Design review of a minibinder against YhfK

The starting design is a 63-residue helical minibinder against YhfK, a putative bacterial sugar epimerase. Its third helix forms most of the interface, helped by the second helix and the C-terminal tail.

Target sequence: MNISVIGAHGSIARSLTHLLKKQGHEVRGLVRKESQFDDVRSDGAEPVLCDIESVGPEDLDTALAKSDVVVFAAGAGPGSGVERKHSVDRDGAIKSVDSAVRIGADRFLIISSMGADSPPSDDDSFSVYLRAKAAADDAARSAKIASTIIRPGKLTDEEPTGRVRASSSVERGEIPRRDVAAVLADLIDGNKGREQTFELISGTTPIPEALQAS

Starting design: QTIAEIFDKFFSRSDLSDELREDIKSLQKKAEKLSASSSSSSSSNELMDILYFVDQEINDDDY

Structure prediction before any mutation:
């Protein structure tokens, strides 16, 4: 399959690219800086320069053209203010799913967050971040495309276990970034969870089994 | 990891704007109030979500 990853220089996205290439898929990695191209190539993807914050719909459609699968893995970087939570985490995701619909992609996947079902109404960056994720999730669910929403708990850089707990609702917990990547890869390659929202933490169930039982 | 340790790690960054620094200080006060409360699972979840968010804000990457 032809798979486009938006935010392809992120840790989860780079691990996902490696897994998708091992599965025999063609991967295109959208990044906002040319300085990130060598890393994307080393992961096995074709880099495409695209700043999801500022890109217009025609240029985004060109960047994503002929994708079977679109993965939104972008987020406002550390030290960003409220405005980038709006322009990247919310608006960037909405642009991406709208583009996936326009180009006729088969499915859309997004990395969201636990807490997005009941975001607080406060004005702090945490509350704005969760409301941005909630709005992105709502847009993905409402779009005329099969959309999968992953809501991980606390992301860690620990070694992957290959074992998770995945359901519409799970307790708060942690998960290695490389296990989130492995979940996304299994959903894509196995054509699973096409219209589902998963909360996701480390657990005791092997990933292929956990995703069938959700 | 304590609430203080997570927030101290965030504040050690040199690239923080004054606006963001004040916002995260306000989040620290909210987290400390929630920790002191201990009265519901909803408060415990919100505290954990704040701590996960702040820890994520320390990292330099997209997802």
């Amino acid at each position: 399959m032809n798979i486009s990853v938006i935010g392809a220089h992120g840790s989860i996205a780079r691990s996902l690219t490696h897994l998708l290439k091992k599965q025999g898929h063609e991967v295109r990695g959208l990044v906002r800086k040319e300085s990130q191209f060598d890393d994307v190539r080393s992961d096995g993807a074709e880099p495409v320069l695209c700043d999801i914050e500022s890109v217009g719909p025609e240029d985004l459609d060109t960047a994503l053209a002929k994708s079977d699968v679109v993965v939104f893995a972008a987020g406002a970087g550390p030290g960003s203010g409220v405005e980038r939570k709006h322009s990247v985490d919310r608006d960037g995701a909405i642009k991406s799913v709208d583009s996936a619909v326009r180009i006729g992609a088969d499915r859309f996947l997004i990395i969201s967050s636990m807490g997005a079902d009941s975001p607080p109404s406060d004005d702090d960056s945490f509350s704005v971040y969760l409301r941005a994720k909630a709005a992105a999730d709502d847009a993905a669910r409402s779009a005329k495309i099969a959309s999968t929403i992953i809501r991980p708990g606390k992301l860690t850089d620990e070694e992957p276990t290959g074992r998770v707990r995945a359901s519409s609702s799970v307790e708060r917990g942690e998960i290695p970034r490389r296990d989130v990547a492995a979940v996304l890869a299994d959903l894509i390659d196995g054509n699973k969870g096409r219209e589902q929202t998963f909360e996701l933490i480390s657990g005791t169930t092997p990933i292929p089994e956990a995703l069938q039982a959700s | 990891q304590t609430i203080a340790e997570i927030f101290d790690k965030f504040f050690s960054r040199s690239d923080l704007s004054d606006e963001l620094r004040e916002d995260i200080k306000s989040l620290q006060k909210k987290a400390e109030k929630l920790s002191a409360s201990s009265s519901s699972s909803s408060s415990s979840n919100e505290l954990m979500d704040i701590l996960y968010f702040v820890d994520q804000e320390i990292n330099d990457d997209d997802y």

The binder's L27, D49, I50 and F53 gather around the target's F126. Nearby, binder K30 pairs with target D122 and D124, binder D49 with target R172, and binder E57 with target K85. All structures are predicted, and each outcome comes from comparing computed interfaces, not from measurement.

Round 1. L27→R replaces a helix 2 leucine lying against target D124 and F126, and D60→I replaces a tail aspartate touching target P78. The variant ranks far worse, so the starting design remains the baseline. No reliable pose emerges. A charge beside the F126 ring may be unwelcome, but either edit could be responsible.

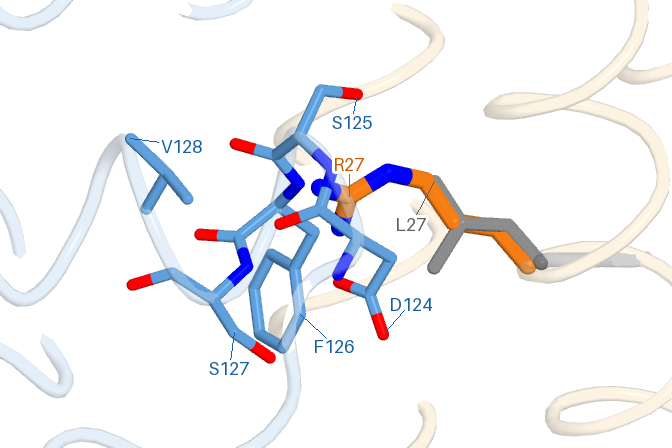
L27→R, overlaid on the earlier pose near target D124 and F126, with the old side chain gray, the new one orange and target residues blue. Each close-up shows one of several predicted models, with close polar atoms joined by dashes; the text goes by what most predictions agree on, which may be fewer bonds.

Round 2. I50→L alters a helix 3 residue resting on target F126. It scores above the baseline and is carried forward. Leucine meets the same ring, as binder E46 now does, while binder L27 loses that contact and D60 eases off target P78. Leucine branches farther from the backbone, which probably suits both the helix and the fit against the ring.

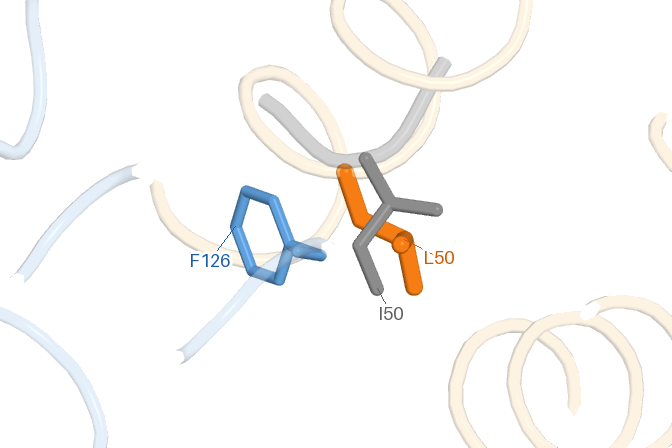
I50→L beside target F126.

Round 3. L20→Q puts an amide on helix 2, where leucine touches target G79. Predicted affinity is essentially unchanged, and the baseline stays. Glutamine hydrogen-bonds to the G79 backbone, apparently an even trade for the nonpolar contact.

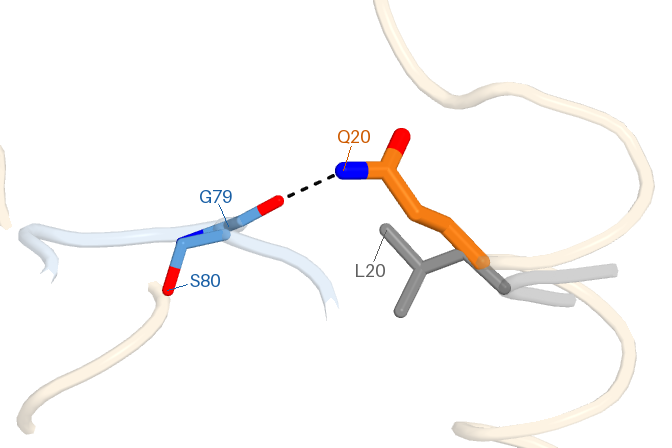
L20→Q with target G79 and S80.

Round 4. N45→Q and M48→E change residues lying against target R172, while D55→Q replaces an aspartate salt-bridged to target K154. Together they are expected to hurt, and none is kept. Q45 only grazes R172, E48 touches it without forming a salt bridge, and Q55 hydrogen-bonds to K154. The lost charge pair or looser packing could explain the decline.

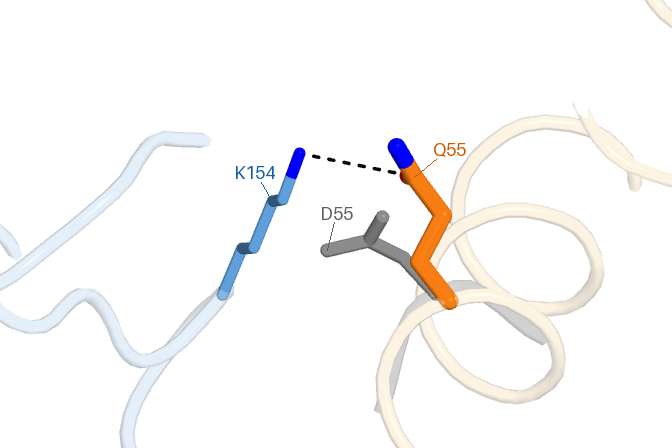
D55→Q next to target K154.

Round 5. N45→D, Q56→E and D60→G come together. N45 rests on target R172, Q56 skims target P78, Y129 and L155, and D60 hardly reaches P78. The variant is predicted to bind more tightly and becomes the baseline. D45 forms a salt bridge with R172, E56 forms one with target R177, and binder Y52 gains contacts around R172. Pairing acids with these arginines plausibly outweighs the loss of binder D55's bridge to target K154 and binder Y63's backbone bonds to target S11 and I12, though no edit is isolated.

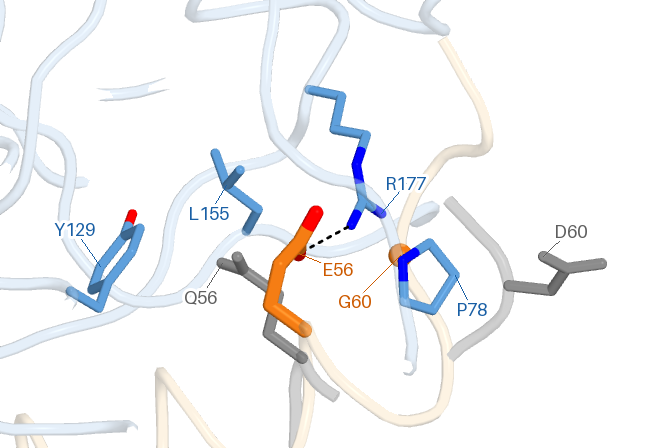
Q56→E and D60→G among target P78, Y129, L155 and R177.

Round 6. E46→D shortens a side chain touching target P120 and F126. Y63→I replaces the terminal tyrosine, which lies on target G10, A74 and G75 and bonds through its backbone to target R32 and Q36. Predicted affinity falls, and both are dropped. D46 scarcely reaches F126, while I63 settles against target I12 and I111. Shorter reach or a displaced tail may be the cost.

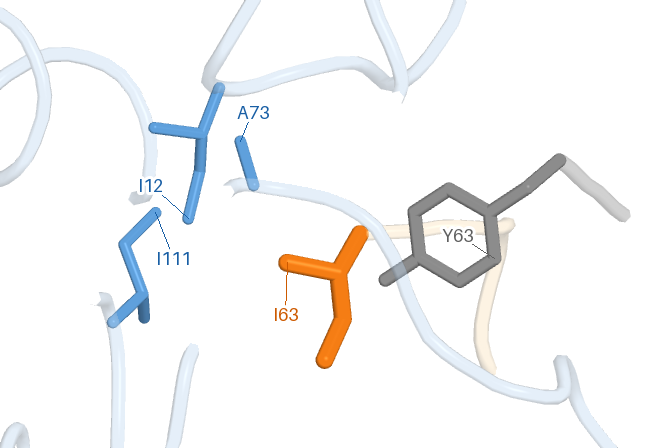
Y63→I near target I12, A73 and I111, with the old binder overlaid on the new pose.

Round 7. K30→D and D49→R reverse two charges beside target F126, where K30 pairs with target D122 and D124, and D49 with target R172. The result scores far below the baseline and is set aside. D30 now faces the acids with a like charge, and R49 lies on target M114, G115 and F126 with no bridge to R172. Broken charge complementarity is the likely cause, although each edit's share is unknown.

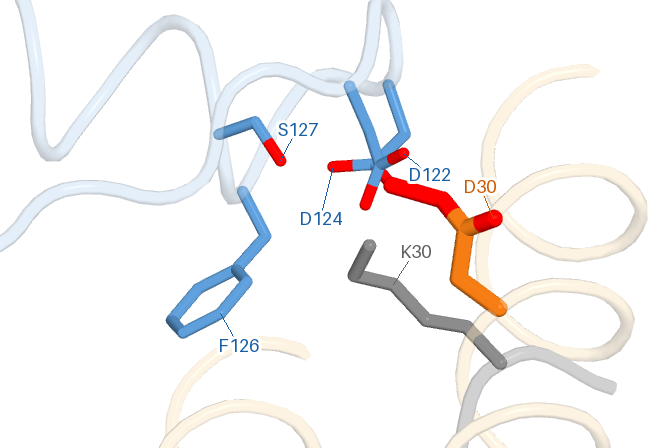
K30→D with target D122, D124 and F126.

Round 8. D45→W replaces an acid bridged to target R172, and E46→F replaces one touching target P120 and F126. This variant is predicted to bind more weakly, so the acids stay. Both rings keep those neighbours, but the salt bridge disappears and binder K30 loses contact with F126. The added bulk seems to find no new packing in return.

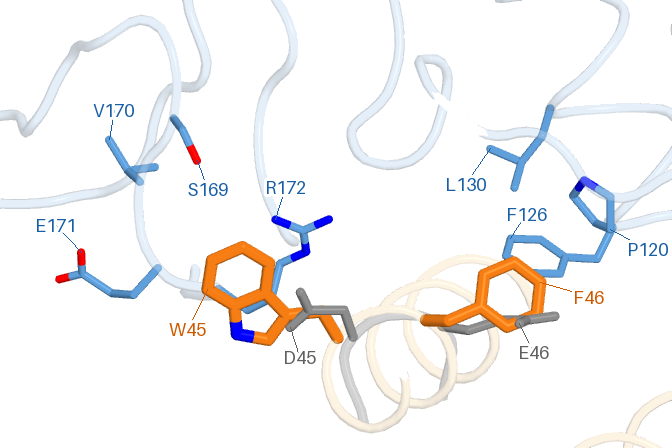
E46→F and D45→W near target P120, F126 and R172.

Round 9. Y52→W changes a ring that touches target G153, K154 and R172 and bonds to the backbone of target G173. F53→Y changes one nestled among target K85, S125, F126 and Y129. Predicted affinity rises, and both edits join the baseline. W52 retains only K154, whereas Y53 keeps its neighbours and adds a hydrogen bond to S125. That bond is a plausible source of the gain, but this round cannot separate the edits.

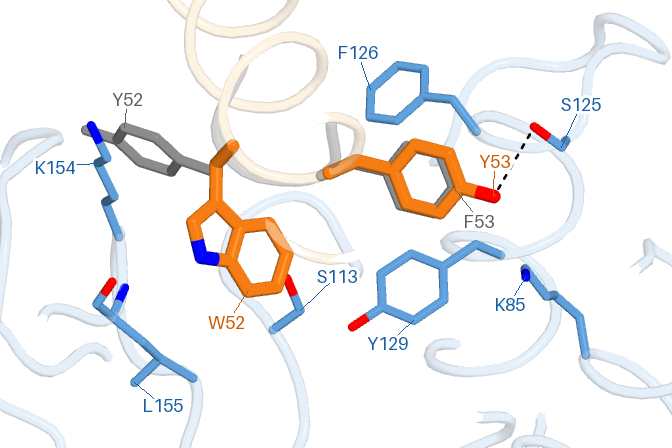
Y52→W and F53→Y with target K85, S125, F126, Y129 and K154.

Round 10. D23→K replaces a hydrogen-bond partner of target S125. E57→L replaces a residue that pairs with target K85 and bonds backbone to backbone with target G79. The pair ranks far worse and is discarded. The binder cannot be placed with confidence, so its new contacts are unknown. Losing polar partners on either side of binder Y53 may be the reason.

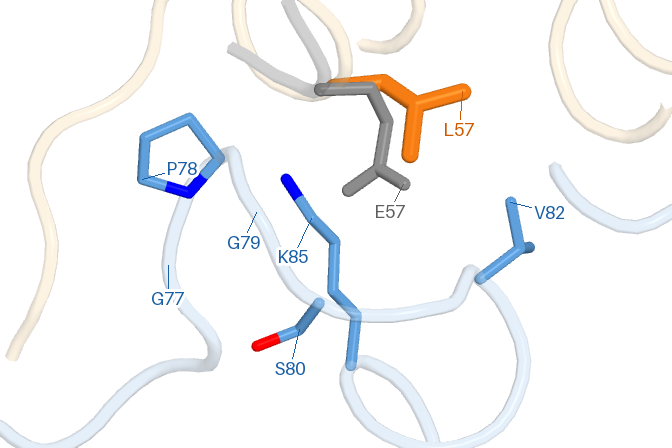
E57→L beside target P78, G79 and K85.

Round 11. L50→Q swaps the leucine on target F126 for a polar side chain of similar size. Predicted affinity falls sharply, and leucine stays. This edit alone leaves the pose uncertain. Together with round 2, it suggests that F126 needs a well-fitting nonpolar partner here, since a buried amide gives up water and may get no hydrogen bonds back.

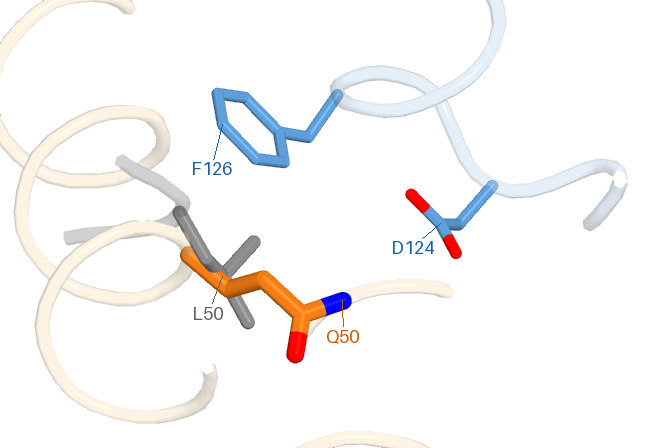
L50→Q near target D124 and F126.

Round 12. K33→R alters a binder residue with no lasting target contact, and W52→Y restores tyrosine where tryptophan leans on target K154. The variant scores level with the baseline, which stands. R33 finds no steady partner, while Y52 recovers its earlier contacts. Either ring appears to serve, which points to F53→Y as the more useful edit in round 9.

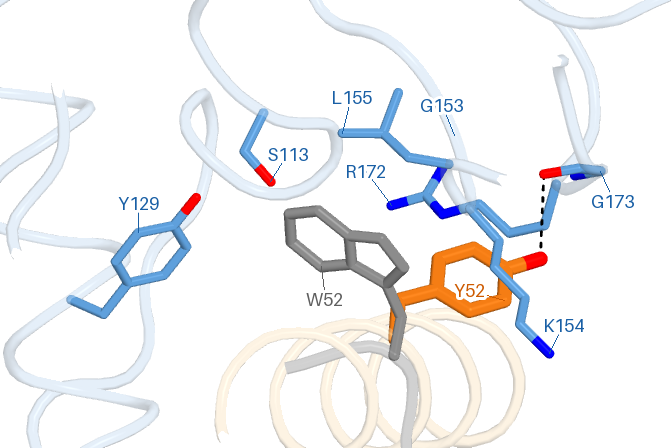
W52→Y among target G153, K154, R172 and G173.

Round 13. S14→E, L20→Q and I24→L are combined, and of the old residues only L20 consistently touches the target, at G79. The combination ranks worse and is not kept. Q20 now just brushes G79, and the other two stay clear of the interface. Since L20→Q was neutral earlier, the other edits may affect the binder's own structure, but the contacts do not settle this.

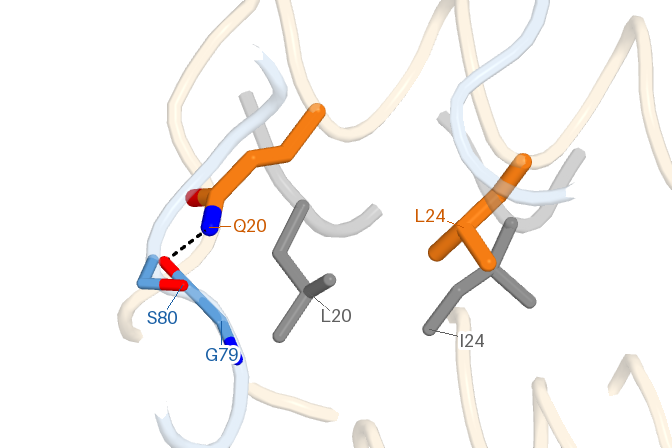
L20→Q and I24→L with target G79 and S80.

Round 14. D62→Q neutralizes a tail residue paired with the target's R32 and K33. The ranking hardly moves, and D62 remains. Q62 lies against target P78, while binder D55 regains its bridge to target K154. The tail's salt bridges seem replaceable, perhaps because other contacts compensate.

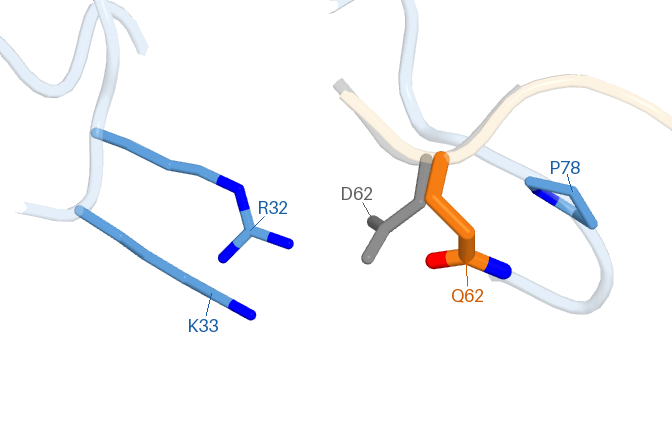
D62→Q near target R32, K33 and P78.

Round 15. M48→I, Y53→D and D55→I all fall on helix 3. M48 touches target R172, Y53 sits among target K85, S125, F126 and Y129, and D55 grazes target K154. The variant is predicted to bind far more weakly, and the baseline holds. It has no dependable pose. Trading the central ring for a small acid is a likely cause, though two β-branched isoleucines could also weaken the helix.

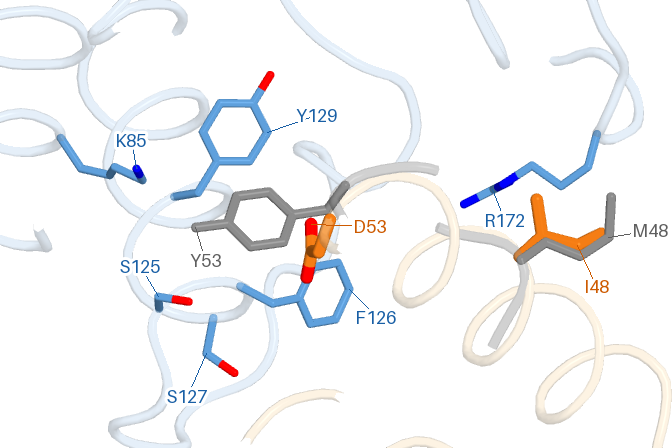
Y53→D and M48→I, overlaid on the earlier pose, with target K85, S125, F126, Y129 and R172.

Round 16. L20→P replaces the helix 2 leucine that meets target G79. It is expected to hurt greatly and is not adopted. P20 makes only glancing contact, and the distant tail loses contacts with target K33 and A73. Because glutamine alone is tolerated here, the likelier problem is the backbone: proline lacks an amide hydrogen and can distort a helix.

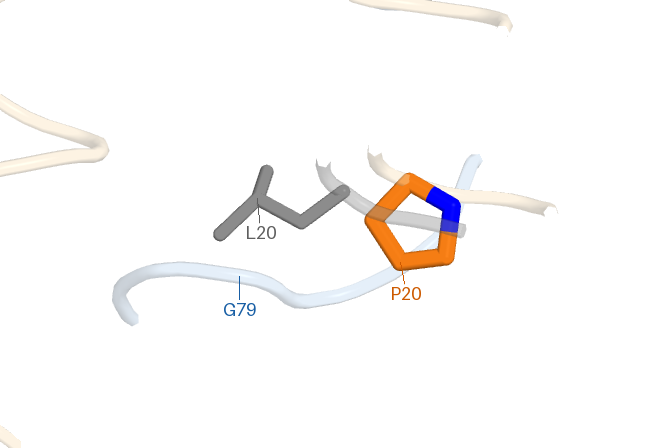
L20→P beside target G79.

Round 17. D45→N neutralizes a partner of target R172. D61→E lengthens a tail acid that touches target G10 and S11 and pairs with target R177. Predicted affinity holds about steady, leaving the baseline in place. Both salt bridges go, but N45 still touches R172, E61 still bonds to the S11 backbone, and binder D55 pairs with target K154. The charge at position 45 therefore looks dispensable, so its loss alone may not explain round 8.

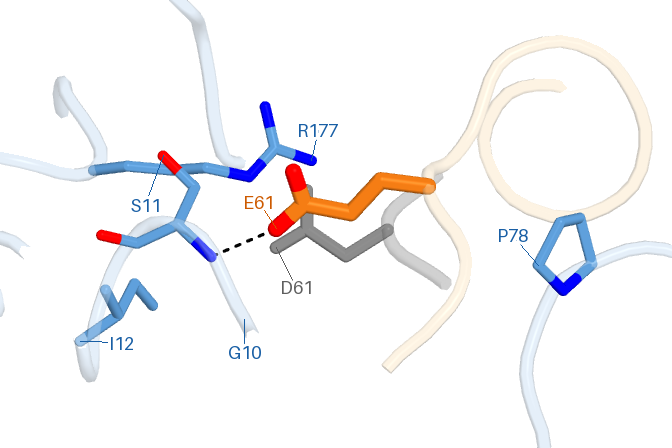
D61→E with target G10, S11 and R177.

The best design overall is the baseline set in round 9, carrying N45→D, I50→L, Y52→W, F53→Y, Q56→E and D60→G. It ranks far better than the start, and its interface is predicted with confidence.

Final design: QTIAEIFDKFFSRSDLSDELREDIKSLQKKAEKLSASSSSSSSSDELMDLLWYVDEEINGDDY

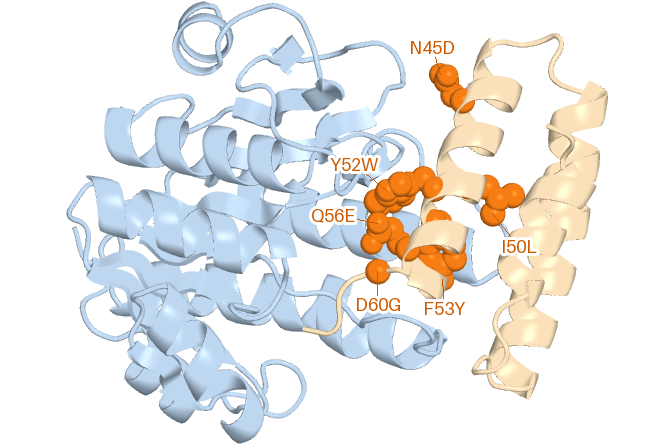
The final complex, with the target pale blue, the binder pale orange and side chains that differ from the start as orange spheres.

The predictions favor a nonpolar core around target F126, with leucine at binder position 50, the clearest single-edit result, and an aromatic ring at 53, probably best as tyrosine bonding to target S125. Around that core they favor complementary polar groups: binder K30 against target D122 and D124, and binder acids at 23, 49, 56 and 57 facing target S125, R172, R177 and K85, respectively. Those preferences rest on combined edits, as does the case for keeping binder E46, G60 and Y63.

There appears to be latitude on the binder for leucine or glutamine at 20, aspartate or asparagine at 45, tryptophan or tyrosine at 52, and conservative changes at 61 and 62. The predictions argue against a polar residue at 50 or proline at 20 and, less directly, against an acid at 53, bulky rings at 45 and 46, and reversed charges around the core.